# Reading a nanobody interface on a rhodanese-like domain

The surface covered by this nanobody joined a nonpolar patch of β-sheet to the polar end of a helix, with loops around the rim. It belonged to a rhodanese-like domain-containing protein from Actinomycetota. All structures here were modeled, and every effect on binding is a prediction rather than a measurement.

Target sequence: MIIDVRTPEEFAAGYLDGAVLIDFKNPSFDAEIAKLDTTASYIVYCRSGNRSAQAAERMREVGITDITDLGSLENASAQTGVAIVQG

Starting nanobody (VHH): QVQLVETGGGLVQAGGSLRLSCAASGNDFNIFYMGWYRQAPGKQRELVAAILRDGRTNYADSVQGRFTISRDNAKNAVYLQMNSLTPEDTAVYFCNAKGLRRSGYTEVYNYWGQGTQVTVSS

A model of the two together, with the target as the first chain:
Amino acid sequence: MIIDVRTPEEFAAGYLDGAVLIDFKNPSFDAEIAKLDTTASYIVYCRSGNRSAQAAERMREVGITDITDLGSLENASAQTGVAIVQG
Amino acid sequence: QVQLVETGGGLVQAGGSLRLSCAASGNDFNIFYMGWYRQAPGKQRELVAAILRDGRTNYADSVQGRFTISRDNAKNAVYLQMNSLTPEDTAVYFCNAKGLRRSGYTEVYNYWGQGTQVTVSS
């Protein structure tokens, strides 16, 4: 599962095709990640890498062990080959 | 399916070196992460080193400066150069790869090799 932890405004301007938005700065962030399957594999990205690093730490605290932080949207696209899309 | 094949394990004296190799073969996947993990008897499997497609690396503190990970993206191969080995490095070493199918890429896949034994004698 690919998780975009940016704001809805950032997401609307472009995101990795198939990514799910879970805004790190939203007060509901911890509640949303607690719903995730702890046995699944995750990619996390943000704008510059700061939020994705913090989000990954929070996800580990709720028992998720398989997390790959790819930093920025652009780096995550380059590493995975997944296109950046709008809409 | 992705298959991972490890080679290069064996017995070596303390202070010696080994080079592990692992190649990914199989289906049409974009492998964005490759790494090495190890498991000593009675211990949990632990990360040794990992490398992304752009060459960014992450090392366990216990191997920093002694081990070097590298990859060949064209071959989907990963290598671990292990120098200044000690008996504490004795373990089964597992190759790891994470990828996405090139089509329908919403699922992250995590693959493991069968492991190769590394034994460091004093």

Residues are numbered sequentially along each chain, not by an antibody scheme. The target's strands contributed Met1, Ile2, Ser41, Ile43, Asp66 and Thr68, and its helix contributed Asn75, Ala78, Gln79 and Thr80. Nearby loops held Asp17, Gly18, Leu70, Gly81 and Val82.

Every substitution was made in the binder. Each variant was built from, and compared with, the parent sequence, meaning the best design up to that point.

## 1. Tyr33 to Ala

Tyr33, in CDR1, only grazed target Thr68. The predicted effect of Tyr33 to Ala on binding was strongly detrimental, and the variant could not be placed reliably on the target. So light a contact does not explain the loss, although the ring may have supported the neighboring binder loops.

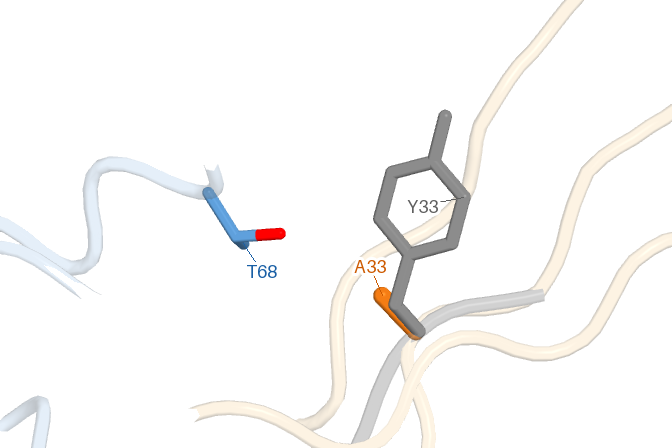
Tyr33 to Ala near target Thr68, overlaid on the parent's pose, with the old side chain gray, the new one orange and target residues blue. In every panel, a dashed line is a polar contact in that particular model; a bond that most other predictions lack is treated as absent in the text.

## 2. Tyr33 to Gly, Asp54 to Phe, Leu100 to Phe

Alongside the Tyr33 change, this variant replaced CDR2 Asp54, which hydrogen-bonded to target Gln79, and CDR3 Leu100, which rested against target Ile2 and Thr80. As for this trio, the binder ended up with much worse predicted binding. No dependable complex emerged. Losing the Tyr33 ring may have been enough, given variant 1.

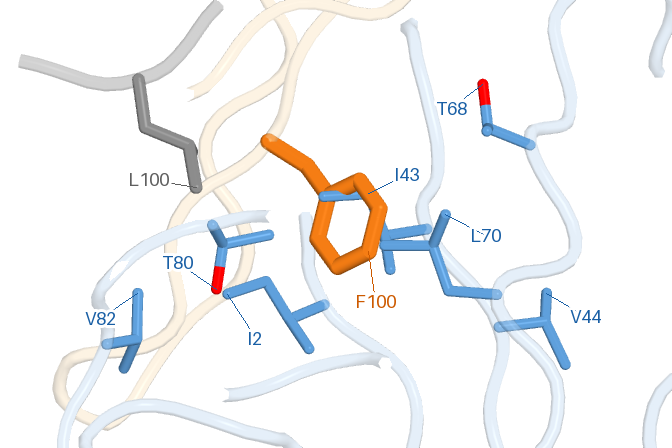
Leu100 to Phe, overlaid on the parent's pose, among target residues including Ile2, Ile43 and Thr80.

## 3. Leu52 to Glu, Arg56 to Ile, Tyr105 to Trp

In CDR2, Leu52 lay against target Leu70 and Gln79, while Arg56 brushed target Asn75. In CDR3, Tyr105 leaned on target Asp17 and Val82. I'd call this combination a heavy loser for predicted binding. Its placement was uncertain. A carboxylate would be costly to bury against a leucine, making Glu52 a plausible but unproven culprit.

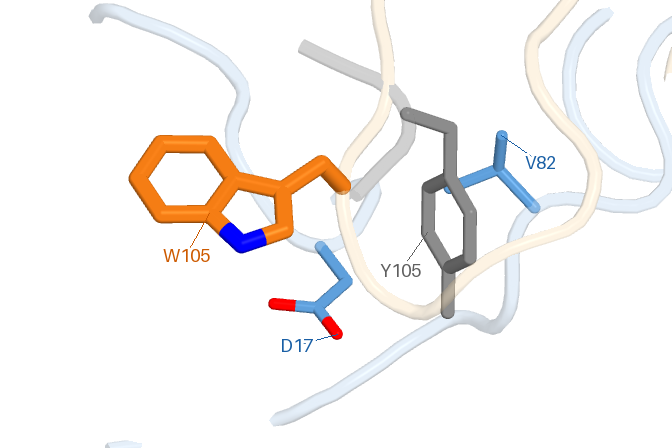
Tyr105 to Trp beside target Asp17 and Val82, overlaid on the parent's pose.

## 4. Phe32 to Tyr, Arg53 to Ile, Glu107 to Asp

Phe32 of CDR1 covered target Ile43, Thr68 and Thr80. Arg53 of CDR2 hydrogen-bonded with target Gln79, and Glu107 of CDR3 skimmed target Met1. Our calculations indicated that these substitutions disfavored complex formation.

Tyr32 kept the same neighbors, but Ile53 touched Gln79 without hydrogen bonding and Asp107 made no lasting contact. Binder Thr106 reached target Ile2, while Tyr105 lost its contacts and Lys98 its bond to target Thr68. The missing polar bonds probably contributed.

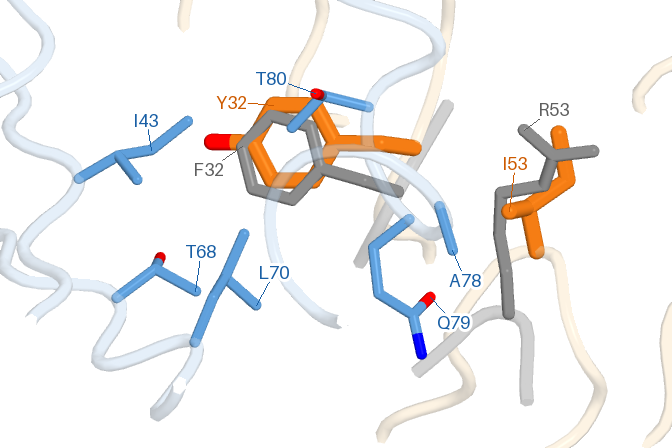
Phe32 to Tyr and Arg53 to Ile, with target residues including Ile43, Thr68, Gln79 and Thr80.

## 5. Asp54 to Phe, Arg56 to Leu, Leu100 to Met

Asp54 engaged target Gln79, Arg56 sat at the fringe near target Asn75, and Leu100 contacted target Ile2 and Thr80. Of the two, the parent sequence and this variant, the better predicted binder was the parent.

Phe54 traded a side-chain hydrogen bond for packing against target Ala78 and Gln79. Leu56 stayed peripheral, and Met100 extended to target Val82. These contacts offered no clear reason for the decline.

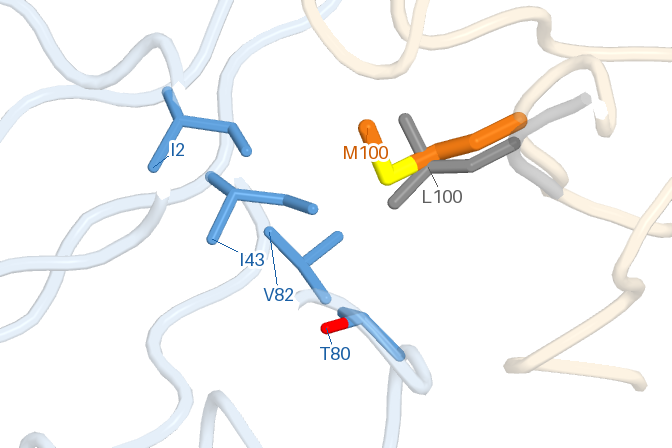
Leu100 to Met among target Ile2, Ile43, Thr80 and Val82.

## 6. Asp54 to Tyr

Asp54 bonded to target Gln79 through both its backbone and its side chain. Put simply, Asp54 to Tyr was predicted to make the binder stick more tightly, and the variant became the parent sequence.

Tyr54 kept the backbone bond and lay across target Ala78 and Gln79. Covering more of the helix may have repaid the lost side-chain bond. Phe54 had made the same contacts, which suggests that variant 5 suffered from its other substitutions or from lacking the hydroxyl.

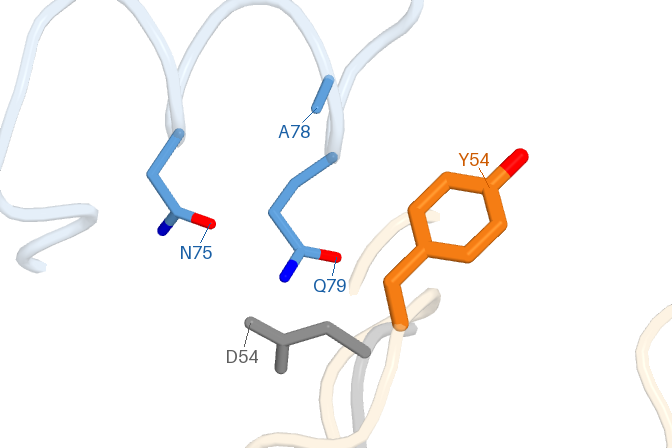
Asp54 to Tyr beside target Asn75, Ala78 and Gln79.

## 7. Leu100 to Val

In the new parent, Leu100 nestled against target Ile43 and Thr80. The computed effect of Leu100 to Val on binding was very detrimental. Val100 touched target Thr80 and Val82 but no longer Ile43. In this background, the shorter side chain may have left the nonpolar patch underfilled.

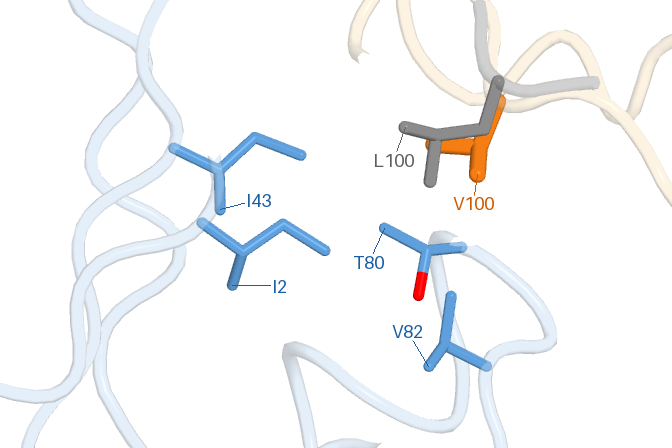
Leu100 to Val among target Ile2, Ile43, Thr80 and Val82.

## 8. Asn30 to Arg, Tyr54 to Asp, Leu100 to Val

Asn30 of CDR1 hydrogen-bonded to the backbone of target Thr80. Tyr54 lay over target Ala78 and Gln79, and Leu100 met target Ile43 and Thr80. As for these substitutions, the binder ended up with better predicted binding, and all three were carried forward.

Arg30 bonded to the backbone of target Ala78 and Gln79 and lay along Gln79, Thr80 and Gly81. Arginine suits the end of a helix, where exposed carbonyls can accept its hydrogen bonds. The restored Asp54 bonded to target Asn75 and Gln79, while Val100 touched only Thr80. Elsewhere, binder Phe32 gained target Leu70, Arg53 settled against Gln79 and Thr106 reached Ile2, although Tyr105 left Val82.

Arg30 was a plausible contributor but was never tested alone. The fate of Val100 showed that a substitution that is costly in one background can belong to an improvement in another.

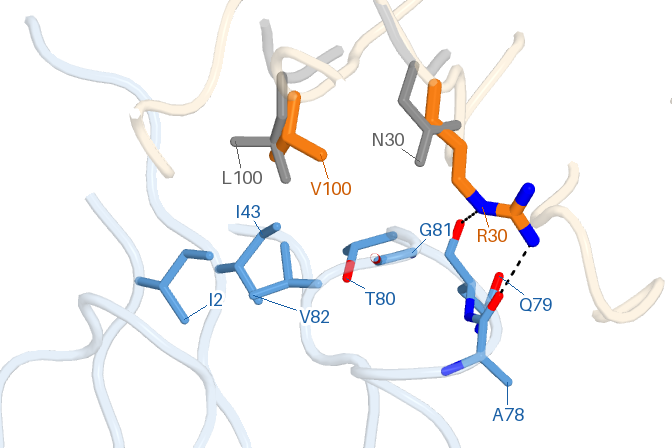
Asn30 to Arg and Leu100 to Val, with target residues including Ile43, Ala78, Gln79 and Thr80.

## 9. Leu52 to Thr, Asp54 to Thr, Arg56 to Pro

Leu52 contacted target Leu70, Asp54 bridged target Asn75 and Gln79, and Arg56 hovered near those same residues. I'd call this CDR2 rewrite a major loser for modeled binding. No trustworthy pose was found. The threonines may have been too short to preserve those contacts, and proline may have distorted the loop.

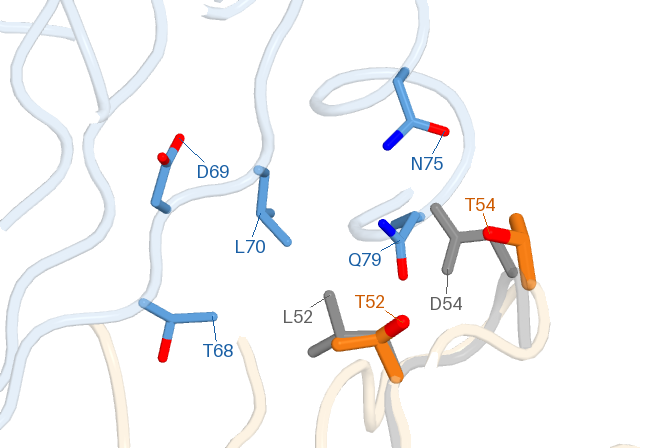
Asp54 to Thr and Leu52 to Thr, overlaid on the parent's pose, near target Leu70, Asn75 and Gln79.

## 10. Lys98 to Tyr, Val100 to Gln

In CDR3, Lys98 formed a salt bridge with target Asp66, and Val100 touched target Thr80. Our calculations indicated that the pair strongly disfavored complex formation. The binding geometry was left unresolved. Tyrosine cannot replace the positive charge, and glutamine brought a polar amide toward a largely nonpolar patch, so either could have been responsible.

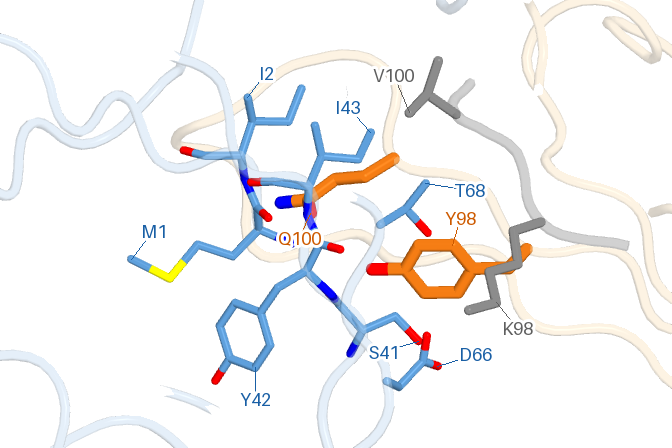
Lys98 to Tyr and Val100 to Gln, overlaid on the parent's pose, with target residues including Ile2, Ile43 and Asp66.

## 11. Phe32 to Asn, Val108 to Arg

Phe32 now spanned target Ile43, Thr68, Leu70, Gln79 and Thr80, while CDR3 Val108 sat against target Met1, Ser41 and Ile43. Of the parent sequence and this variant, the better predicted binder was the parent, by a wide margin. The variant had no convincing pose. Both substitutions put polar groups against target Ile43, probably undermining the hydrophobic center of the interface.

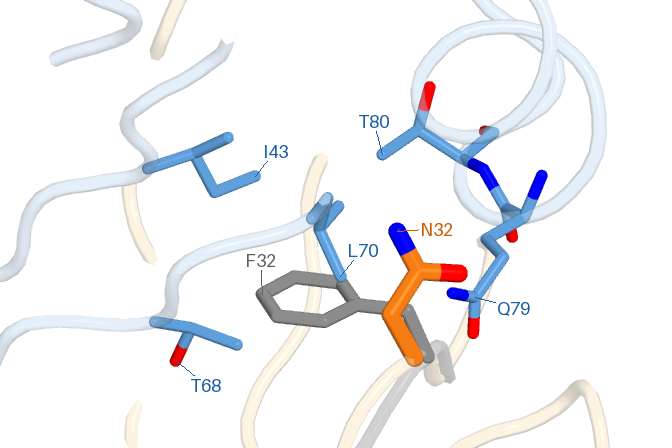
Phe32 to Asn, overlaid on the parent's pose, among target Ile43, Thr68, Leu70, Gln79 and Thr80.

## 12. Phe32 to Gln, Tyr33 to Gln, Asp54 to His

Phe32 reached from the target's sheet to its helix, Tyr33 grazed target Thr68, and Asp54 bonded to target Asn75 and Gln79. Put simply, these substitutions were expected to make the binder stick far less tightly. The model could not settle on a complex. Removing both CDR1 rings seems a likelier cause than His54, since position 54 had already accepted a ring.

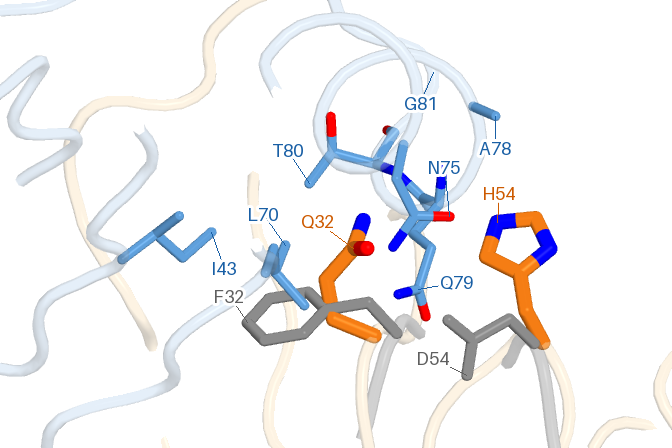
Phe32 to Gln and Asp54 to His, overlaid on the parent's pose, with target residues including Ile43, Leu70, Asn75 and Gln79.

## 13. Glu107 to His, Asn110 to Ala

Glu107 had only a glancing contact with target Met1, whereas CDR3 Asn110 hydrogen-bonded to target Asp66. The predicted effect of the pair on binding was severely detrimental.

His107 remained marginal, and Ala110 could not supply the side-chain bond. Binder Asp54 also lost its bond to target Asn75. New interactions, including a salt bridge from binder Arg102 to target Asp17, did not compensate. Losing a partner for Asp66 may have mattered most.

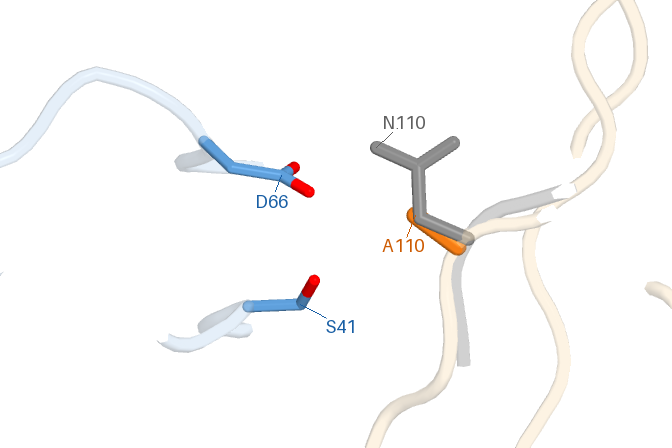
Asn110 to Ala beside target Ser41 and Asp66.

## 14. Tyr105 to Thr, Thr106 to Gly

By now Tyr105 had no persistent target contact. Its CDR3 neighbor Thr106 touched target Ile2 and Val82 and bonded to the backbone of target Asp17. As for this pair, the binder ended up binding better in the predictions, and the variant became the parent sequence.

Thr105 lightly touched target Gly18, and Gly106 formed a backbone-to-backbone hydrogen bond with target Ile2. Binder Arg30 lost its packing against target Gln79. Glycine's small size and flexibility may have let the loop approach the strand, though the two substitutions were not separated here.

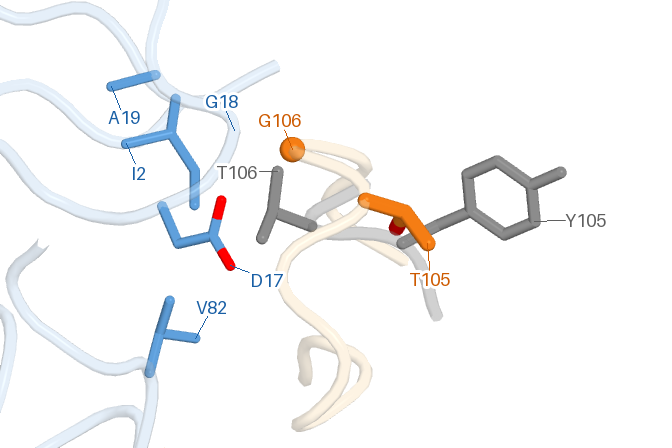
Thr106 to Gly and Tyr105 to Thr, with target residues including Ile2, Asp17, Gly18 and Val82.

## 15. Leu52 to Gly, Arg102 to Phe, Thr105 to Arg

Leu52 rested against target Leu70, while CDR3 Arg102 and Thr105 skimmed target Gly81 and Gly18, respectively. I'd call this set a big loser for predicted binding. It yielded no reliable pose. Gly52 removed the only substantial contact among these positions, which made it the natural suspect.

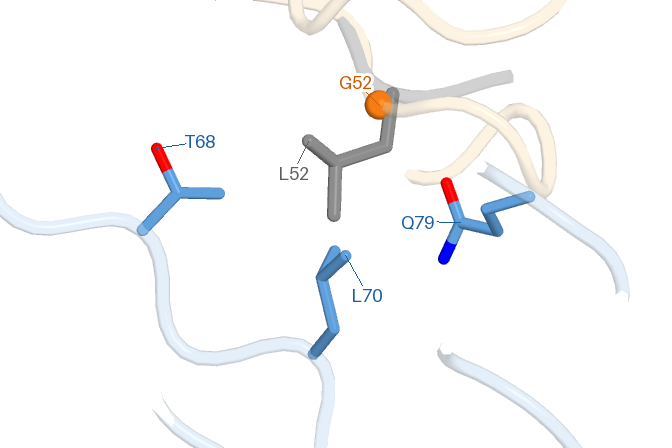
Leu52 to Gly, overlaid on the parent's pose, near target Thr68, Leu70 and Gln79.

## 16. Val100 to Leu, Thr105 to Tyr

Val100 contacted target Thr80, and Thr105 lay at the rim by target Gly18. Our calculations indicated that restoring the original residues greatly disfavored complex formation.

Leu100 reached target Ile2, Ile43 and Thr80, while Tyr105 found no stable partner. However, binder Phe32 lost target Leu70, and Asp54 lost target Asn75. The bulkier CDR3 may have shifted the binder, so that extra packing in one place cost contacts in others.

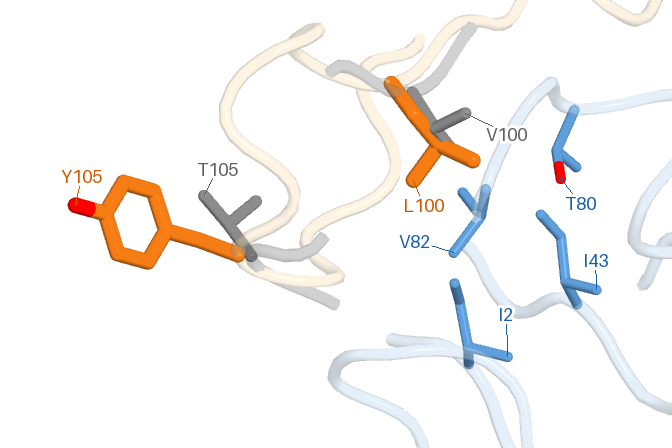
Val100 to Leu and Thr105 to Tyr, with target Ile2, Ile43, Thr80 and Val82.

## 17. Phe32 to Leu, Lys98 to Pro, Gly106 to Gln

Phe32 covered the patch around target Ile43, Lys98 paired with target Asp66, and Gly106 bonded to the backbone of target Ile2. Between the parent sequence and this variant, the far better predicted binder was the parent. The variant could not be positioned with any certainty. It altered an aromatic contact, a salt bridge and a flexible backbone position at once, so blame could not be assigned.

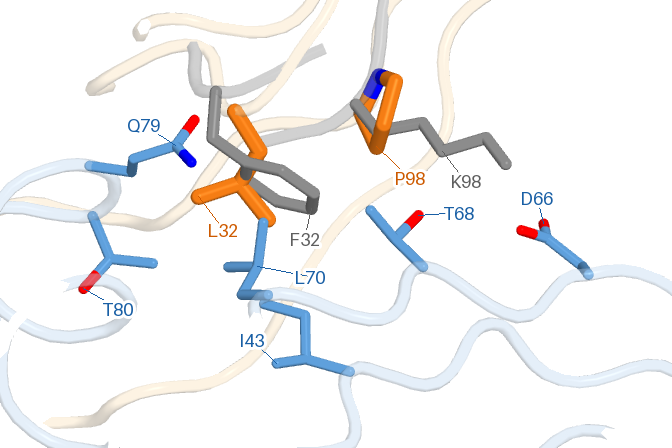
Phe32 to Leu and Lys98 to Pro, overlaid on the parent's pose, with target residues including Ile43, Asp66 and Leu70.

## 18. Arg30 to Thr, Gly106 to Glu

Arg30 bonded to the backbone of target Ala78 and Gln79, and Gly106 to that of target Ile2. Put simply, the pair was predicted to make the binder stick much less tightly.

Thr30 bonded instead to the backbone of target Thr80, as Asn30 once had. Glu106 lay against target Gly18 without the Ile2 bond. Binder Phe32 and Asp54 again lost target Leu70 and Asn75. Giving up attachments to both helix and strand probably loosened the fit.

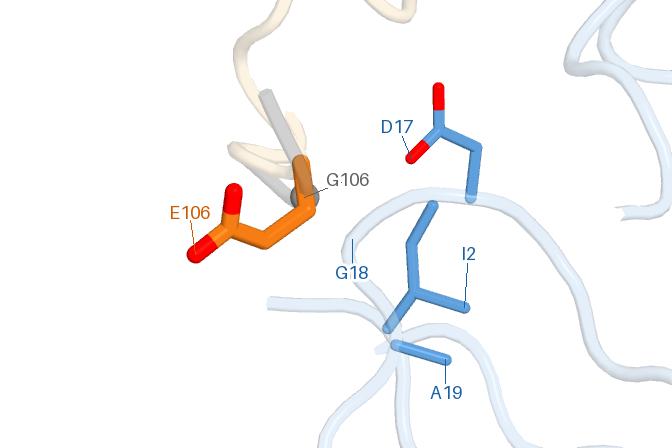
Gly106 to Glu beside target Ile2, Asp17, Gly18 and Ala19.

## 19. Arg30 to Tyr, Gly104 to Ser, Val108 to Leu

Arg30 held the end of the target helix, CDR3 Gly104 brushed target Asp17, Gly18 and Val82, and Val108 contacted target Met1, Ser41 and Ile43. The modeled effect of these substitutions on binding was highly detrimental.

Tyr30 kept the bond to target Ala78 but not to Gln79, and Ser104 had no lasting contact. Leu108 added target Ile2 and Tyr42, yet binder Gly106 lost its backbone bond and Phe32 lost target Leu70. The larger leucine or the less flexible serine may have displaced CDR3.

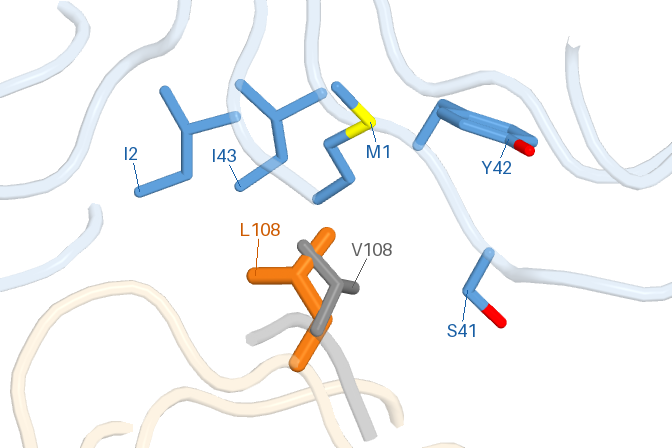
Val108 to Leu among target Met1, Ile2, Ser41, Tyr42 and Ile43.

## The resulting design

Variant 14 was the best overall, with a confidently modeled interface and far better predicted binding than the starting nanobody. It carried Asn30 to Arg, Leu100 to Val, Tyr105 to Thr and Thr106 to Gly, with position 54 back at its original Asp.

Final sequence: QVQLVETGGGLVQAGGSLRLSCAASGNDFRIFYMGWYRQAPGKQRELVAAILRDGRTNYADSVQGRFTISRDNAKNAVYLQMNSLTPEDTAVYFCNAKGVRRSGTGEVYNYWGQGTQVTVSS

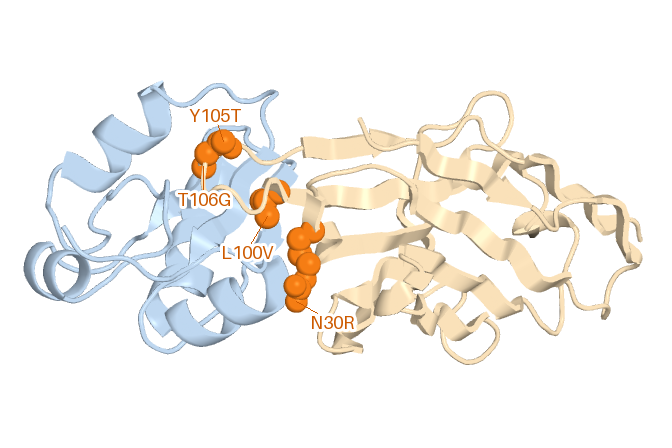
The final complex, with the target pale blue, the binder pale orange and side chains that differ from the start shown as orange spheres.

## What this target wants from a binder

The predictions favored nonpolar cover for the target's sheet and adjoining loop: binder Phe32 over Ile43 and Leu70, Leu52 against Leu70, and Val108 beside Met1 and Ile43. Around this center they favored specific polar partners. Binder Arg30, Arg53 and Asp54 held the helix around target Gln79, while Lys98 and Asn110 served target Asp66. Position 54 also accepted Tyr in an earlier background.

In the final setting, the predictions favored a compact CDR3, with Val100, Thr105 and a Gly106 whose backbone bonded to target Ile2. They disfavored variants that put polar residues at the nonpolar positions, removed a partner of target Asp66, or added bulk to this loop, even when it gained contacts. They also favored keeping binder Tyr33 despite its slight contact. Most of these preferences came from combined substitutions, so they are best read as a guide to the whole arrangement.